# Substitutions in a minibinder for prostaglandin-H2 D-isomerase

The binder covers a largely helical surface of prostaglandin-H2 D-isomerase from Lygus hesperus, where aliphatic and aromatic side chains lie among charged ones. All structures and binding effects described here are predicted, not measured.

Target: MAMLTRIVEIVAVILVARGSVWALDEPALKEAHADDLKLFENIYTLVQSCIVKDEVNVDDCLEMFRGGNLNNSKYQKCKCLVPCVAKYLNMMYTDGTYDFREIRKVTSGVQSDYFRKEIERVLHICETEPGKECDGGFNIVNCAIQHSHIASRSLRLMFEALDEHYAQSHITDAPSDGEANDD

Starting 64-residue binder: MSKLERLLKKVSKSVSPSASRSEFFFSVFTTLMEYLFNNEDEDDSEEDKAEISFFLFFSAFFSV

Folding the sequences together gives this model.
């Protein structure tokens, strides 16, 4: 109960802090960035809801994107995050295929010009990716990573940052044999 | 060094060494959101902002 209350409270604080976004008639000094930040908050909230609902192991998801064998069935729940979020956003047809018209409605609203153009370029390449629901959704995401050097660099920097964080903890996942010095 | 790399190093210095993966990425996510929200003063390149934006999208999947 307290953990669920804290998660809801954090999401509510983010939404309240963005309260000026709810009042579309307010002065729009930061309107362009506010629209993009609203998109990120919505995706964050939906992904968290889907992780909880489907009991996704996030560490498996990290492993999958770091080069795990994509045929391993333990990654299936991670792939299924894509259709879970897409359903909430009305981006998937009832037959499990993806509605790129609806996807483009969202991405065309991105105000950051460089970011929007890169997304739209990648969508044009990846809209022909095969599959439905979980596999189809992952194929689109994976295609996007493969065809955007900025997206792939961002992902690599994410893994590097996590590795550096664990290196600072002085506690590694494996027993250390590296302290053996023969001097 | 890109703006994203600089922000990541800043978070690494402020986050507890014992923080979990989810705590680390939540701190990164909030820091990057705050940076983009307050970015009316900086002459940062659009490419730097796009890199941060892709990072935010991916980090949503690992912040739990």
């Amino acid at each position: 109960m307290a953990m669920l209350t804290r998660i809801v409270e954090i999401v509510a604080v983010i939404l309240v802090a963005r309260g000026s976004v709810w009042a579309l008639d307010e002065p729009a000094l930061k309107e362009a960035h506010a629209d993009d930040l609203k998109l990120f908050e919505n995706i964050y909230t939906l992904v968290q809801s889907c992780i909880v609902k489907d009991e996704v192991n996030v560490d498996d998801c990290l492993e999958m994107f770091r080069g795990g064998n994509l045929n391993n069935s333990k990654y299936q729940k991670c792939k299924c995050l894509v259709p879970c979020v897409a359903k909430y956003l009305n981006m998937m047809y009832t037959d499990g295929t993806y509605d790129f018209r609806e996807i483009r409605k969202v991405t065309s609203g991105v105000q950051s010009d460089y970011f929007r153009k890169e997304i739209e370029r990648v969508l044009h390449i990846c809209e022909t990716e095969p599959g439905k629901e979980c596999d189809g959704g992952f194929n689109i995401v994976n295609c996007a990573i493969q065809h955007s050097h900025i997206a792939s660099r961002s992902l690599r920097l994410m893994f590097e940052a996590l590795d550096e964080h664990y290196a600072q903890s002085h506690i590694t996942d494996a027993p250390s044999d590296g302290e053996a010095n023969d001097d | 060094m890109s703006k994203l790399e600089r922000l990541l190093k800043k978070v690494s210095k402020s986050v507890s060494p014992s923080a979990s993966r989810s705590e680390f990425f939540f701190s990164v996510f909030t820091t990057l959101m705050e940076y983009l929200f307050n970015n009316e003063d900086e002459d940062d390149s659009e490419e730097d902002k796009a890199e941060i934006s892709f990072f935010l999208f991916f980090s949503a999947f690992f912040s739990v």

Each trial alters the baseline, the best binder so far. Substitutions always name binder residues.

## Trial 1: L4V+F25R

What follows from shortening a helix 1 leucine and adding charge to helix 2?

Result: Predicted binding is much weaker. V4 still touches target L157, but R25 replaces a ring against target M158 and L162 with a charge beside target L62 and M158, probably a poor match. Binder R21 also loses its salt bridge to target D59.

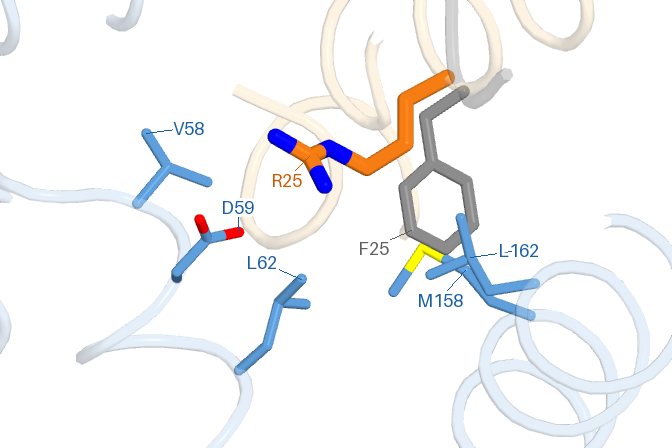
F25R with target L62, M158 and L162, showing the old side chain in gray, the new in orange and target residues in blue. Only one of the repeated predictions is pictured each time, with dashes for its possible hydrogen bonds; the text goes by what most predictions agree on, which may be fewer bonds.

## Trial 2: R21K+E51D+F54Y

How do conservative substitutions in helices 2 and 3 fare?

Result: Computed binding goes down sharply. K21 and D51 keep their salt bridges, but the shorter D51 loses target I150 and S154. Y54 loses target I119 and brings a hydroxyl into mostly nonpolar surroundings. Either helix 3 change could be costly.

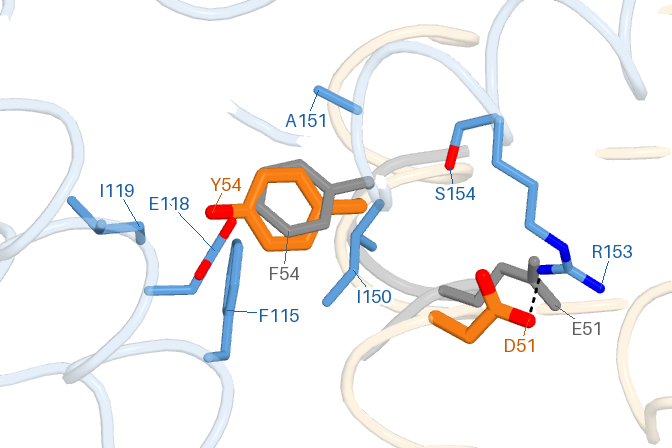
F54Y and E51D with target F115, I119, I150, R153 and S154.

## Trial 3: F29W+E40I

What do a larger helix 2 ring and a nonpolar loop residue do?

Result: Predicted binding is stronger, and this becomes the baseline. W29 keeps target Y44 and adds target E41. Where binder E40 only grazed target K30, I40 rests against target L29, K30 and H33. Both plausibly bury more surface.

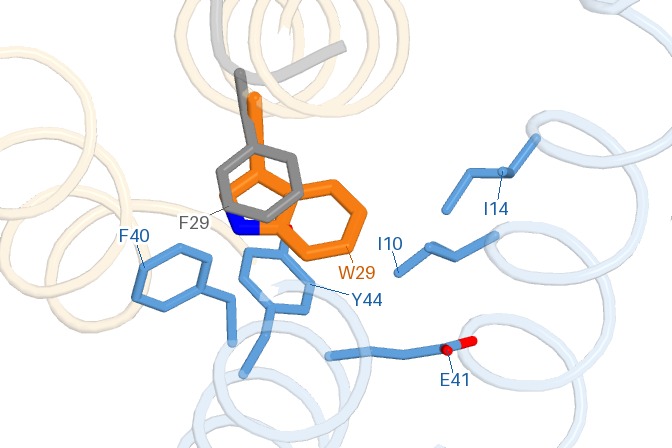
F29W with target F40, E41 and Y44.

## Trial 4: L8R+F37W+I40V

What if helix 1 gains a charge, position 37 grows and position 40 shrinks?

Result: The combination is computed to be strongly unfavorable. R8 trades target L157 for a salt bridge to target E164, W37 leaves target L37 for L24, and V40 has no lasting contact. The lost nonpolar packing may outweigh the new charge pair.

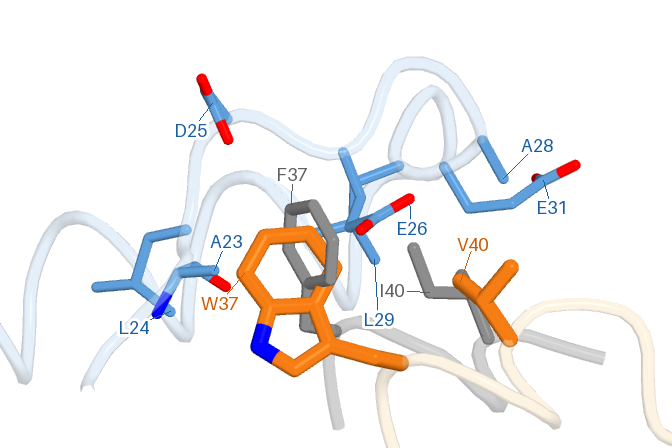
F37W and I40V with target L24, A28 and L29.

## Trial 5: A19V+E47Q+V64I

How does binding respond to bulkier loop residues and a neutralized helix 3 glutamate?

Result: Predicted binding is far weaker. V19 keeps its backbone hydrogen bond to target Y166, Q47 loses target I150 but hydrogen-bonds to target Y114, and I64 adds target I51. These modest changes do not explain so large a drop.

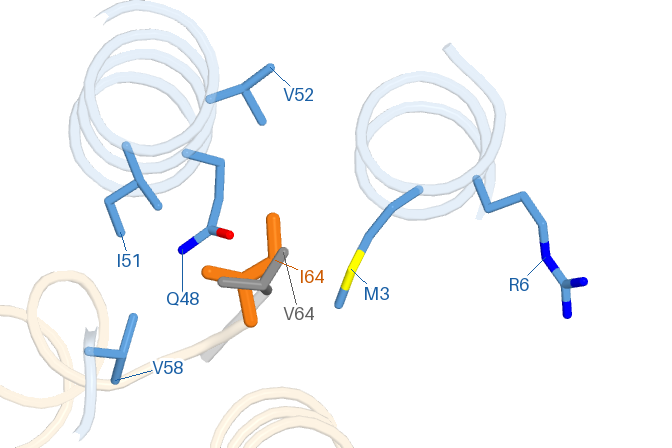
V64I with target Q48, I51 and V58.

## Trial 6: E34N+S63A

Do a helix 2 charge and a hydroxyl near the C-terminus matter?

Result: The pair is predicted to weaken binding. Position 34 has no stable target contact in either form. S63 hydrogen-bonds to target Y44 and Q48, whereas A63 has only a backbone bond to Y44, a possible cause.

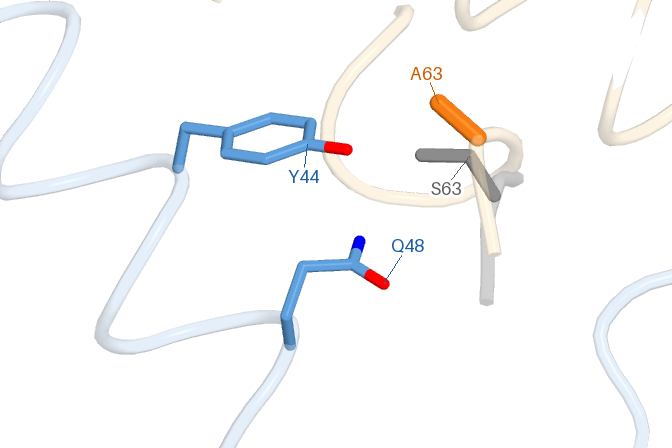
S63A with target Y44 and Q48.

## Trial 7: F24Y+E46A

What happens when a helix 2 ring gains a hydroxyl and a helix 3 glutamate is trimmed?

Result: Computed binding is about the same, so the baseline stays. Y24 loses target A161 but remains against target L162, H165 and Y166. A46 still reaches target Y114, suggesting that this contact needs no charge.

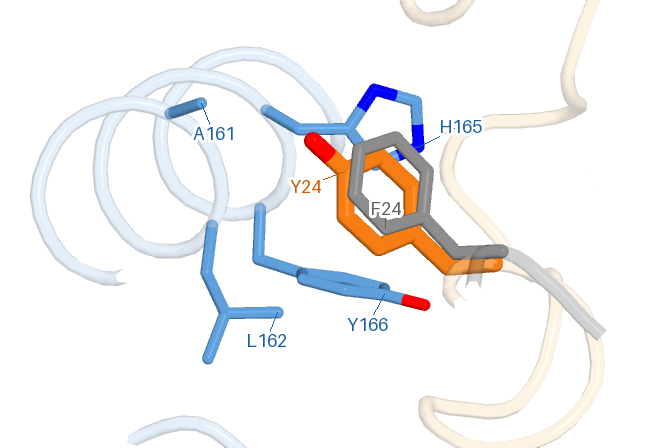
F24Y with target A161, L162, H165 and Y166.

## Trial 8: P17M+F24N+S53M

What if that ring becomes a small amide, with methionines entering a loop and helix 3?

Result: Computed binding goes down steeply, and the binder shifts. N24 loses the ring's contacts with target A161, L162, H165 and Y166, a likely cost. M17 replaces a rigid, lightly touching proline and finds no steady partner, while M53 adds target D36 and S112.

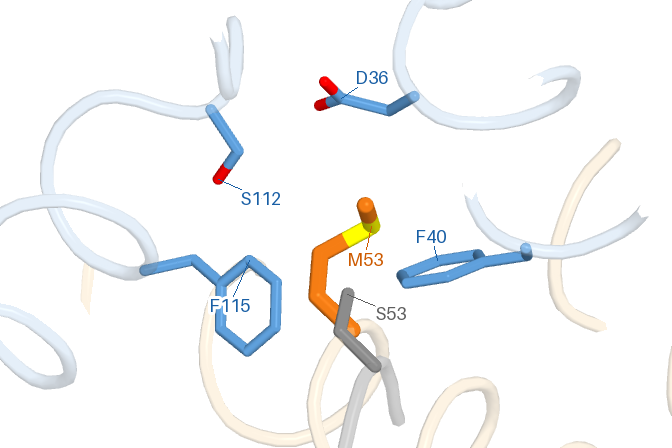
S53M with target D36, F40, S112 and F115.

## Trial 9: F25L+S53Y+V64S

How do a helix 2 leucine, a helix 3 tyrosine and a terminal serine fare?

Result: They are predicted to strengthen binding, and all enter the baseline. L25 keeps target M158 and L162 while losing L62, and S64 still touches target V58. Y53 retains serine's contacts with target F40 and F115, reaches target S112 and hydrogen-bonds to target D36. Methionine reaches the same residues without that bond, so the hydroxyl may help, though neither trial isolates position 53.

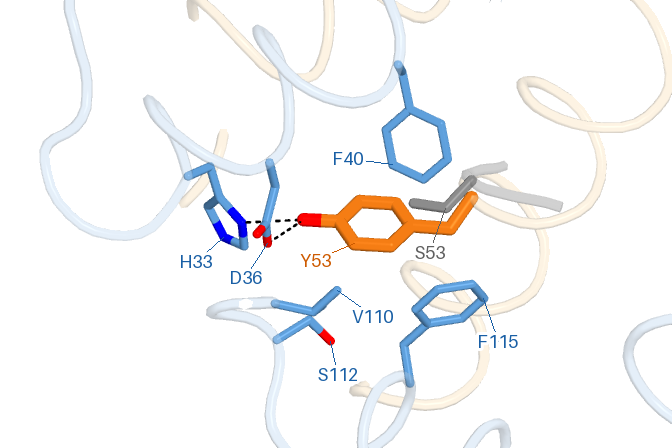
S53Y with target D36, F40, S112 and F115.

## Trial 10: S59A+A60S

Does swapping neighboring small residues in helix 3 matter?

Result: Predicted binding hardly moves, and the baseline stands. Position 59 only brushes target M158 either way. S60 stays against target Y44 and V47, although the backbone hydrogen bond to target Q48 disappears.

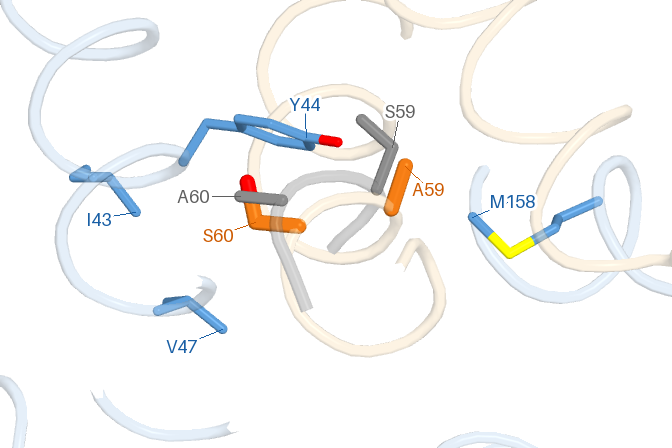
A60S and S59A with target Y44, V47 and M158.

## Trial 11: R21K+A60S

What if the same serine accompanies lysine in helix 2?

Result: The pair is computed to be neutral and is not kept. Like arginine, K21 lies against target L62, L162 and Y166, probably through its long carbon chain. S60 preserves alanine's contacts.

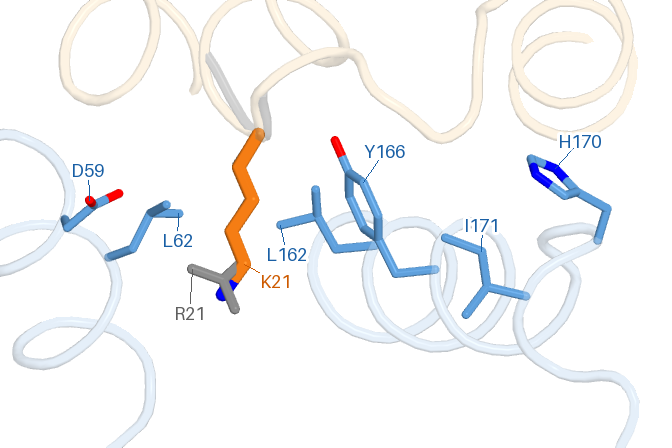
R21K with target L62, L162 and Y166.

## Trial 12: R21K+N38Y

How does that lysine fare with an added helix 2 ring?

Result: Computed binding stays level, leaving the baseline in place. K21 loses target L62. Y38 only skims target R18, where asparagine had no steady contact, so it probably buries little surface.

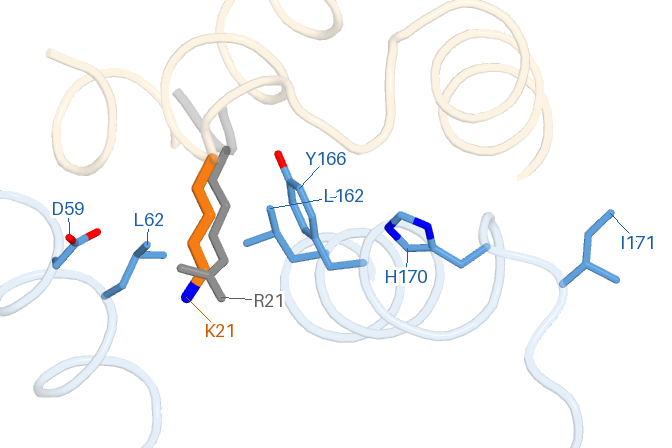
R21K beside target D59, L62, L162 and Y166.

## Trial 13: R21K+F37R+S63A

What happens when arginine replaces a helix 2 ring, alongside K21 and A63?

Result: Predicted binding is essentially unchanged, and nothing carries forward. R37 keeps target L37 and forms a salt bridge with target E41. K21 preserves its contacts. A63 loses target Y44 but, unlike in trial 6, retains the backbone bond to target Q48.

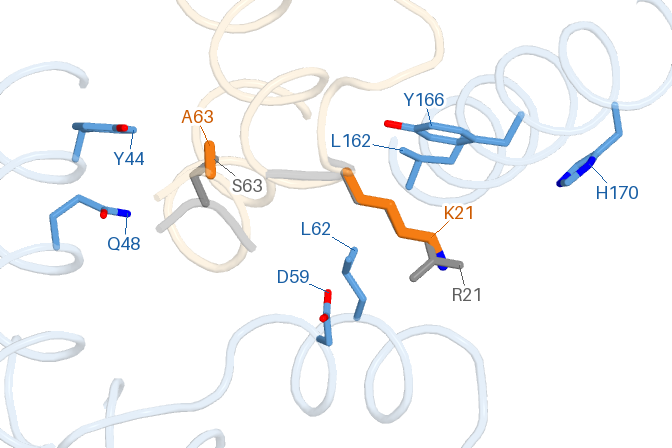
R21K and S63A with target Y44, Q48, L62 and Y166.

## Trial 14: F37R+A60S

What does that arginine do when paired with S60?

Result: Computed binding roughly matches the baseline, which stays. S60 keeps alanine's partners, and R37 again touches target L37 and pairs with target E41. The cost of stripping water from the charges may offset their attraction.

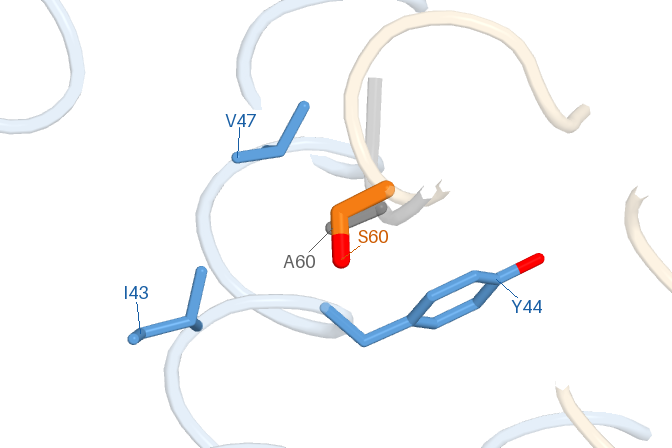
A60S with target I43, Y44 and V47.

## Trial 15: F26K+F37Y+I40M

What follows from making helix 2 more polar and lengthening loop residue 40?

Result: The effect on predicted binding is negligible, so the baseline holds. K26 largely gives up the ring's contact with target Y44, Y37 keeps target L37, and M40 trades target K30 for A34 and L37. Losses and gains may cancel.

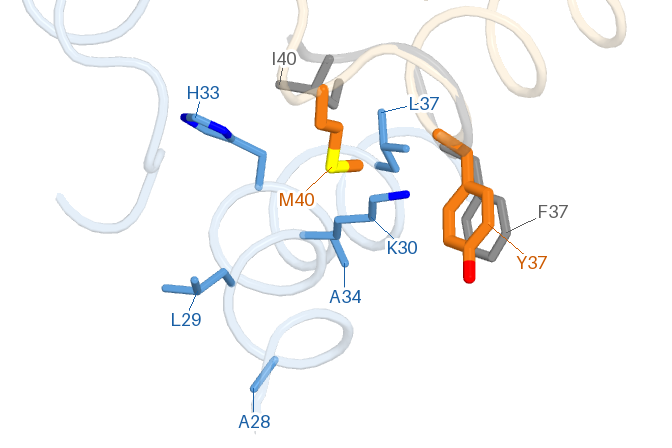
I40M and F37Y with target K30, H33, A34 and L37.

## Trial 16: S18K+T31E+F37R

How do new charges in helix 2 and the preceding loop affect binding?

Result: They are computed to make little difference and are not retained. Positions 18 and 31 lack stable target contacts before and after. R37 repeats its salt bridge to target E41, again without evident benefit.

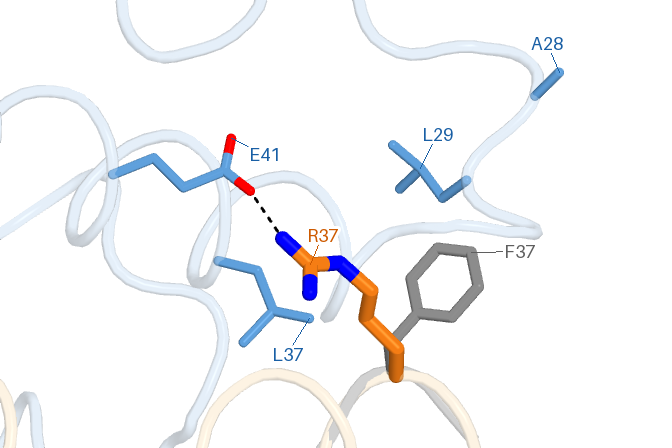
F37R with target L37 and E41.

## Trial 17: S18K+R21K

What do lysines do around the start of helix 2?

Result: Predicted binding is similar, and the baseline remains. K18 finds no steady partner, and K21 reproduces arginine's contacts. Lysine's repeated tolerance here suggests that E51D, F54Y or both drive the loss in trial 2, although that baseline differs.

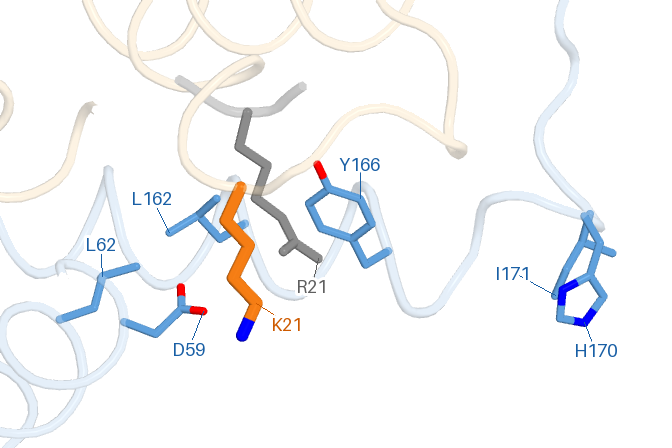
R21K near target L62, L162 and Y166.

## The final design

The best design comes from trial 9 and carries F25L+F29W+E40I+S53Y+V64S. Its interface is modelled with confidence, and its predicted binding is stronger than the starting binder's.

Final binder: MSKLERLLKKVSKSVSPSASRSEFLFSVWTTLMEYLFNNIDEDDSEEDKAEIYFFLFFSAFFSS

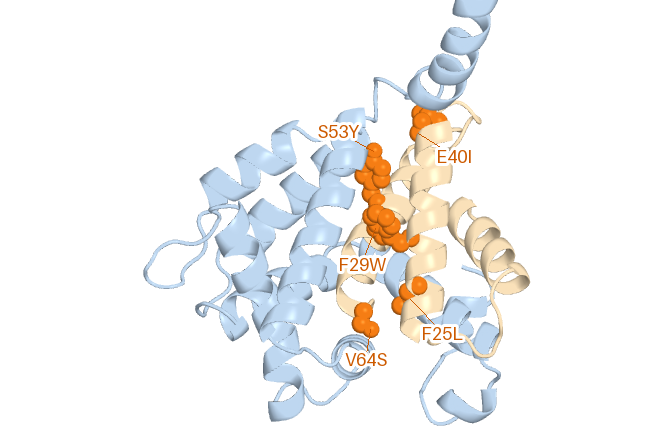
The final complex, with the target pale blue, the binder pale orange and side chains that differ from the start as orange spheres.

## What this target wants

The predictions favor a broad nonpolar interface. In binder helix 3, F54 meets target F115, I119 and I150, while F57, F58, F61 and F62, all untested, cover further hydrophobic surface. Binder E51 pairs with target R153, and binder L4 and L8 cover target L157.

The favored binders have an aromatic residue at 24 against target L162 and H165, a nonpolar one at 25 against target M158, tryptophan at 29 beside target Y44, isoleucine or methionine at 40 near target H33, and tyrosine at 53 reaching target D36. These preferences are inferred from combined substitutions.

The predictions disfavor combinations that put arginine at binder positions 8 or 25, remove the ring at 24, shorten 40 or 51, or add a hydroxyl at 54. A19V+E47Q+V64I is also disfavored, for unclear reasons. Binder positions 18, 21, 31 and 60 tolerate the changes tried, and an added salt bridge from position 37 brings no clear predicted gain.